# Side-chain changes in a minibinder against a Fido domain-containing protein

The target was a Fido domain-containing protein.

Target sequence: MRFLTVEEVLYIHFQVIDRFGGLHGVRDNGGLESAVARPQATVFGNDAYPTVIEKASSMLHSLILNHPFQDGNKRTAFAAMGLFLQLNGISITGVHREIEDFVVRIAEEHLSLETIADWLLSHTNDSYFKE

Starting binder sequence: MSLKEQVKKRLKTRAKKHRKASESILKDLENEDYDSAADKLAKAFGEEIADKLRAVVNSDLSPEEKKKKYEDGKQELKIFIDYDR

All structures were computed, and every statement about binding is a prediction drawn from a modelled interface rather than a measurement.

## Contacts around the target's 41–51 loop

The first design, A15L/I49T/D84E, was predicted to stabilize the complex and replaced the starting binder as the reference. On binder helix 1, A15 had lacked a steady partner, whereas leucine reached target Y49, E54, L113 and E114. On helix 3, T49 kept isoleucine's contact with target V43 and hydrogen-bonded to N46. On helix 4, D84 had only grazed target H61, while the longer glutamate formed a salt bridge with R38 and a hydrogen bond with Y49. Any of the three changes could have contributed.

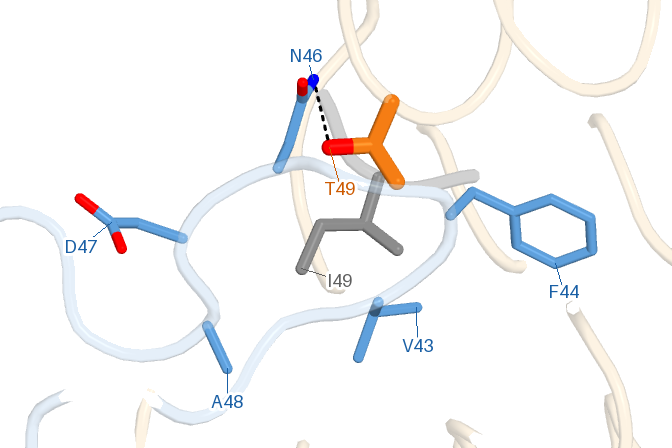
Binder I49T beside target V43, F44, N46, D47 and A48, with the old side chain gray, the new one orange and target residues blue. In every panel, a dashed line is a polar contact in that particular model; the text counts only contacts that most of the models share.

K52H was predicted to be neutral and was not kept. The binder's lysine had hydrogen-bonded to target N46, and histidine bonded to the backbone of target F44 instead, possibly an even trade.

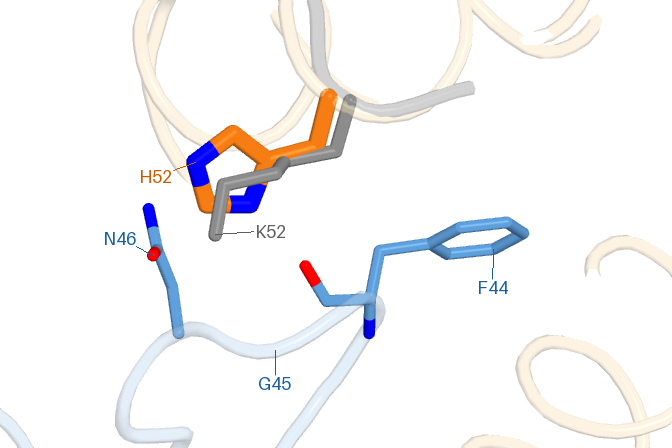
Binder K52H with target F44, G45 and N46.

## The start of binder helix 1 and the end of helix 4

K4M also left predicted stability about the same, and the reference stood. Binder K4 had paired with target D126 and rested against F129, while methionine only brushed L121. The lysine's contacts therefore seemed to contribute little.

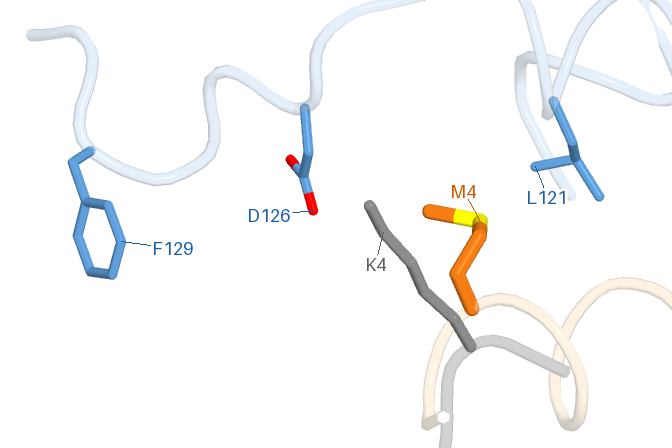
Binder K4M with target L121, D126 and F129.

E84N was predicted to stabilize the complex greatly, and this design became the reference. The shorter, uncharged asparagine hydrogen-bonded to target R38, giving up glutamate's salt bridge there and its bond to target Y49. Elsewhere, binder L11 gained contact with target I53, and binder R14 with target P50. The binder may have settled into a better fit, but the local contacts did not explain so large a gain.

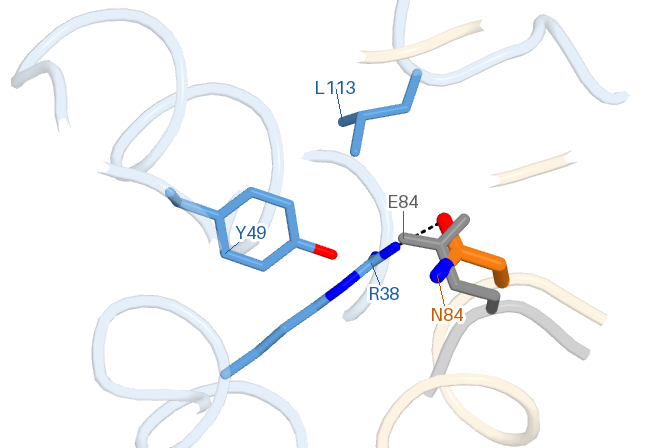
Binder E84N with target R38, Y49 and L113.

## The target-facing sides of binder helices 1 and 4

The prediction for R19Y/F80V/R85Y was strongly deleterious. In the reference, binder R19 formed a salt bridge with target E114, binder F80 lay against target V43, A48 and Y49, and binder R85 scarcely reached target N66. The variant could not be placed reliably, so its contacts were unknown. Losing a charge pair and shrinking an aromatic side chain were both plausible costs.

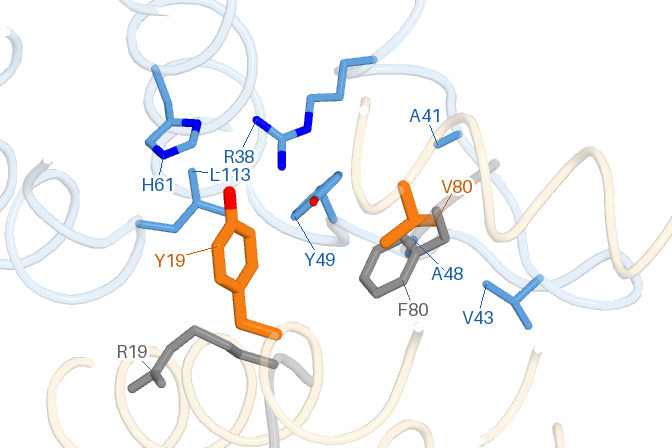
Binder F80V and R19Y with target residues including V43, A48, Y49 and L113.

K4D/L11F/R85A was likewise predicted to destabilize the complex severely. Binder K4 had touched target F129, binder L11 had sat among target I53, E54 and L121, and binder R85 had been marginal. A phenyl ring may have been too bulky for position 11, but no dependable binding geometry emerged and the changes could not be separated.

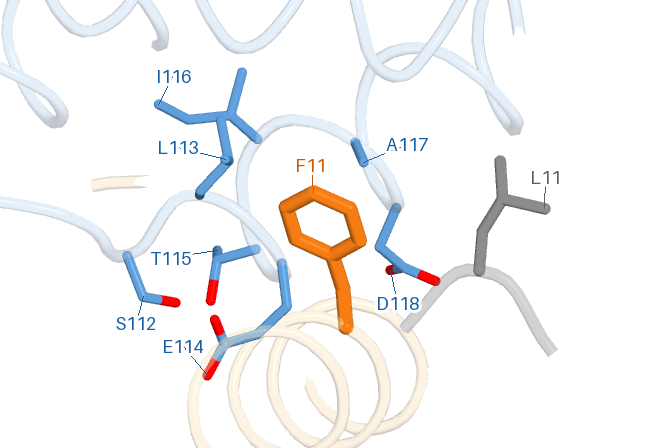
Binder L11F, superimposed on the earlier design's pose, with target S112 through D118.

Y83Q was predicted to be strongly deleterious. The binder's tyrosine had lain across target S34, R38 and A41. Glutamine hydrogen-bonded to S34 and, through its backbone, to R38, but no longer reached A41. Binder E76 also lost part of its hold on target F44 and G45. The added hydrogen bonds apparently could not replace the ring's broad packing surface.

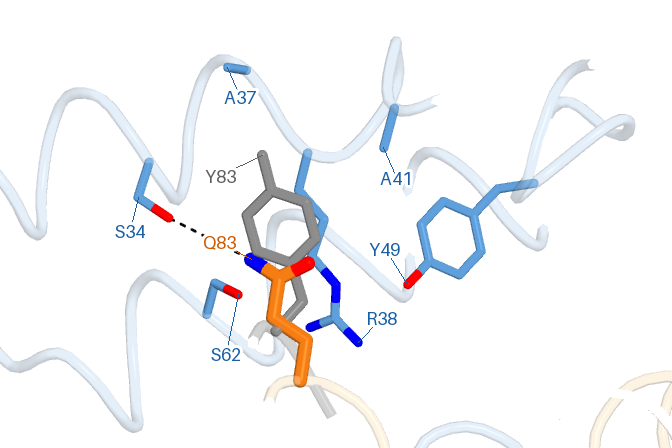
Binder Y83Q with target residues including S34, A37, R38 and A41.

L11I was predicted to be strongly beneficial and was carried into the new reference. Isoleucine kept leucine's contacts with target E54 and L121 but touched T51 in place of I53. Binder E76 also gained a hydrogen bond to the backbone of target V43. Isoleucine matches leucine in size but branches closer to the backbone, so the benefit probably came from shape.

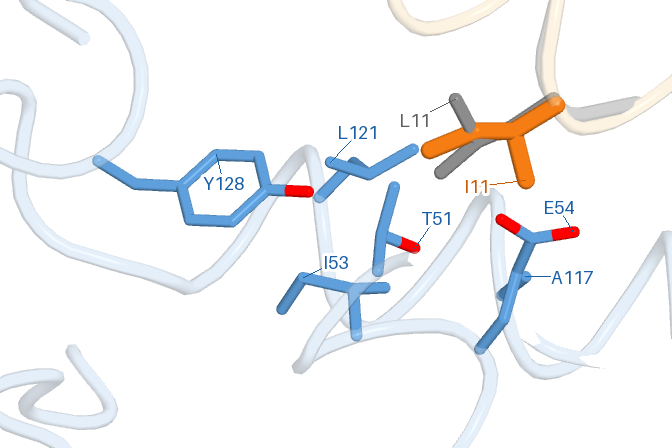
Binder L11I with target residues including T51, I53, E54 and L121.

For R14Y, a large destabilization was predicted. Binder R14 had rested on target P50 and formed a salt bridge with E54, whereas tyrosine found no lasting partner. Binder K8 also lost its bonds to target D118 and S122. A long, positive side chain seemed better suited to this acidic site than a neutral ring.

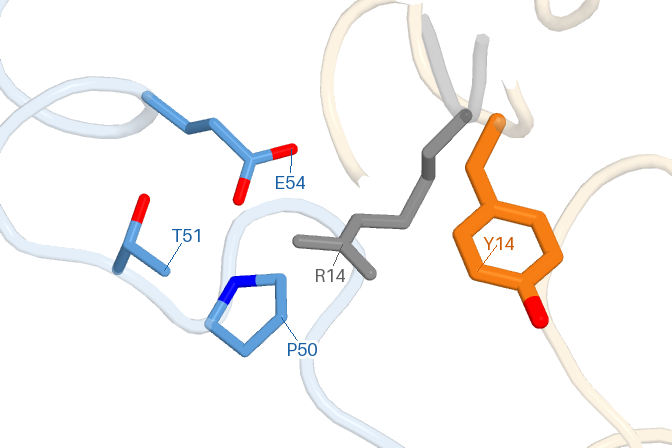
Binder R14Y with target P50, T51 and E54.

K4D/V7G/Y83Q was predicted to destabilize the complex greatly. Binder K4 and V7 had both contacted target F129; aspartate instead hydrogen-bonded to target Y128, and glycine hardly reached F129. Binder Q83 again bonded to target S34 and R38 without covering A41. Y83Q had been costly alone and may have sufficed here, although glycine also tends to weaken helices.

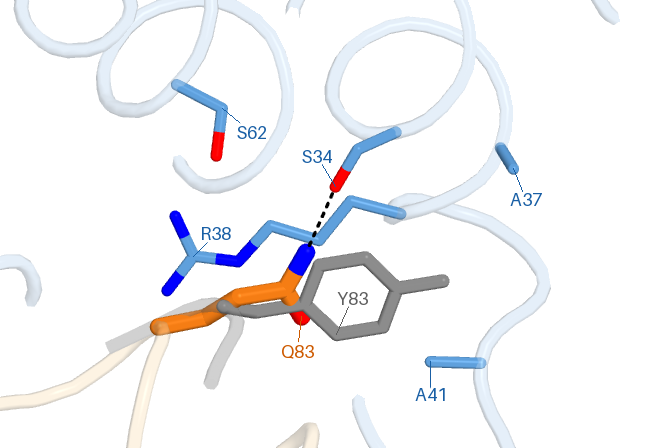
Binder Y83Q with target S34, A37, R38, A41 and S62.

## Target residues 42–45 and the flanking contacts

Together, L15K/E76A/Y83L were predicted to be strongly deleterious. Binder L15 had nestled against target Y49, E54, L113 and E114, binder E76 had hydrogen-bonded along target T42 to G45, and binder Y83 had covered target S34, R38 and A41. Modelling gave no trustworthy arrangement for the variant. The charge in a packing site, the missing carboxylate and the lost ring could each have mattered.

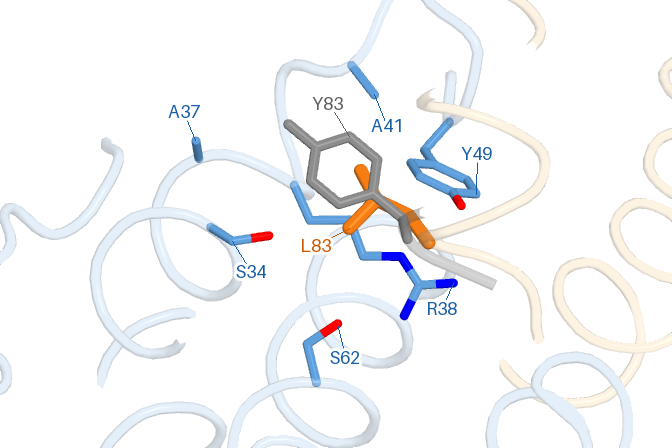
Binder Y83L, overlaid on the earlier design's pose, with target residues including S34, R38 and A41.

E76D was predicted to destabilize the complex, though less severely. Aspartate kept the hydrogen bonds to target T42 and the backbone of F44 and G45, but lost the backbone bond to V43 and the packing against F44. Binder K8 also lost its salt bridge with target D118. Since the charge was unchanged, glutamate's extra reach probably mattered.

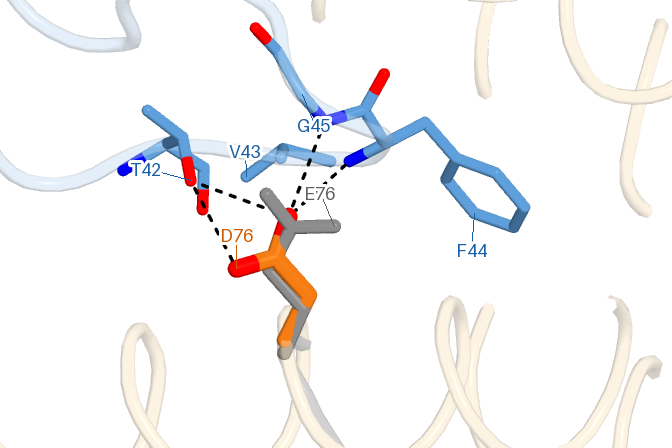
Binder E76D with target T42, V43, F44 and G45.

I11L/G73A/N84D brought a large predicted loss of stability. Binder I11 had fitted against target T51, E54 and L121, while binder G73 and N84 only skimmed target F44 and R38, respectively. The variant's placement was too uncertain to assign contacts. Reversing the beneficial L11I change was a likely contributor, but the other two changes were not isolated.

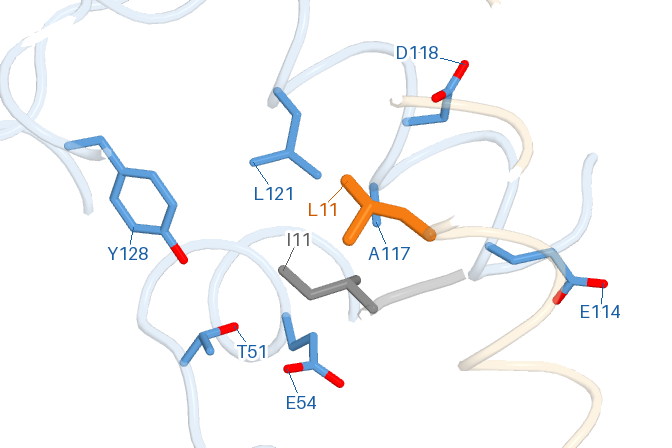
Binder I11L, set onto the earlier design's pose, with target residues including T51, E54 and L121.

R19Q/L41M/L77F was also predicted to be highly deleterious. Binder M41 and F77 still met target F44 and V43, respectively, as the leucines had. Binder Q19, however, lost the salt bridge to target E114 and only grazed S112. Bonds from binder K8 to target D118 and S122 disappeared too. These polar losses offered one explanation, without excluding a poorer fit at the loop.

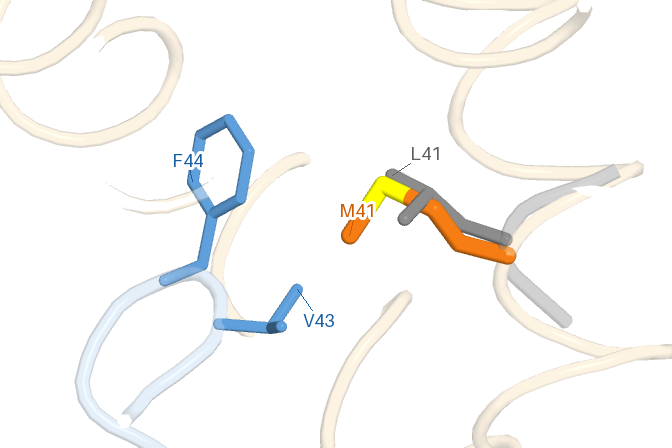
Binder L41M with target V43 and F44.

## Along the target's C-terminal region

On its own, R19Y was predicted to destabilize the complex greatly. Tyrosine made no persistent contact in place of arginine's salt bridge with target E114, and binder K8 again lost its bonds to target D118 and S122. Every design that replaced binder R19 fared much worse, consistent with a need for positive charge there.

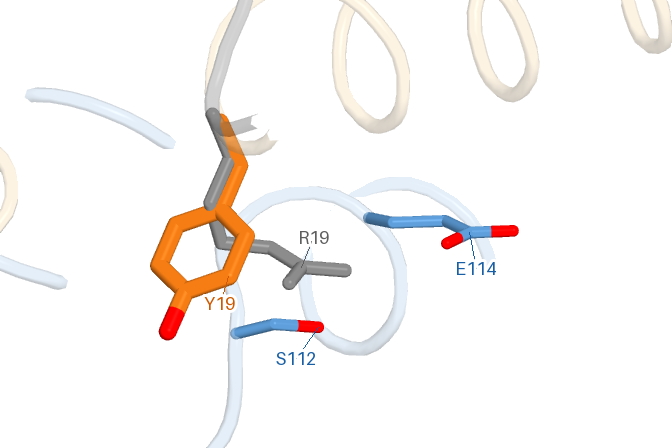
Binder R19Y with target S112 and E114.

K4F was predicted to be deleterious. Phenylalanine retained lysine's contact with target F129 and added L121, while binder E76 lost its bond to the backbone of target V43. The local contacts did not explain the decline, although the ring may have shifted the binder slightly.

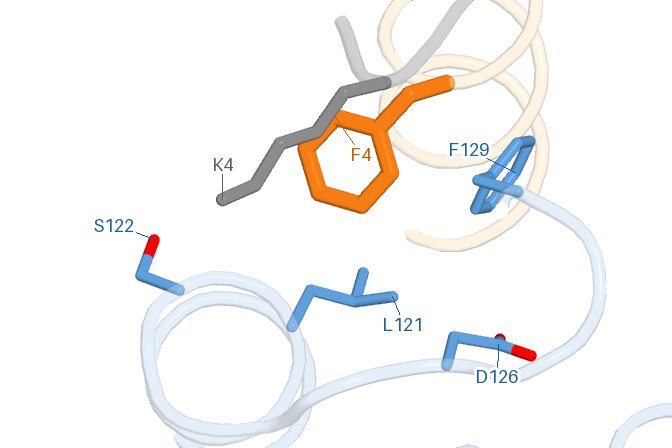
Binder K4F with target L121, S122, D126 and F129.

## The whole interface

The best design was the reference established by L11I. It carried L11I/A15L/I49T/D84N and was predicted to form a far more stable complex than the starting binder.

Final binder sequence: MSLKEQVKKRIKTRLKKHRKASESILKDLENEDYDSAADKLAKAFGEETADKLRAVVNSDLSPEEKKKKYEDGKQELKIFIDYNR

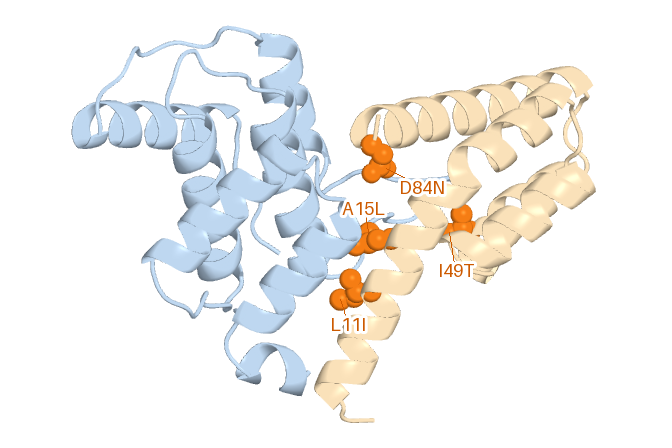
The final complex, with the target pale blue, the binder pale orange and side chains that differ from the start as orange spheres.

On binder helix 1, the predictions favored aliphatic packing flanked by positive charges. Isoleucine was preferred to leucine at position 11, with L15 a turn away, while binder K8 and K12 paired with target D118, binder R14 with target E54, and binder R19 with target E114.

At the target loop, they favored glutamate at binder position 76, long enough to bond along target T42 to G45. Binder L29, L41, F45, L53, L77 and F80 supplied a hydrophobic surface for target V43 and F44, and binder T49 bonded to target N46, though neither T49 nor L15 was tested alone. Near target R38, the preferred binder residues were tyrosine at 83 and uncharged asparagine at 84, despite the latter's slight final contact.

The predictions argued against placing aromatic rings at binder positions 4, 14 or 19, shortening E76, or trading the Y83 ring for glutamine's hydrogen bonds.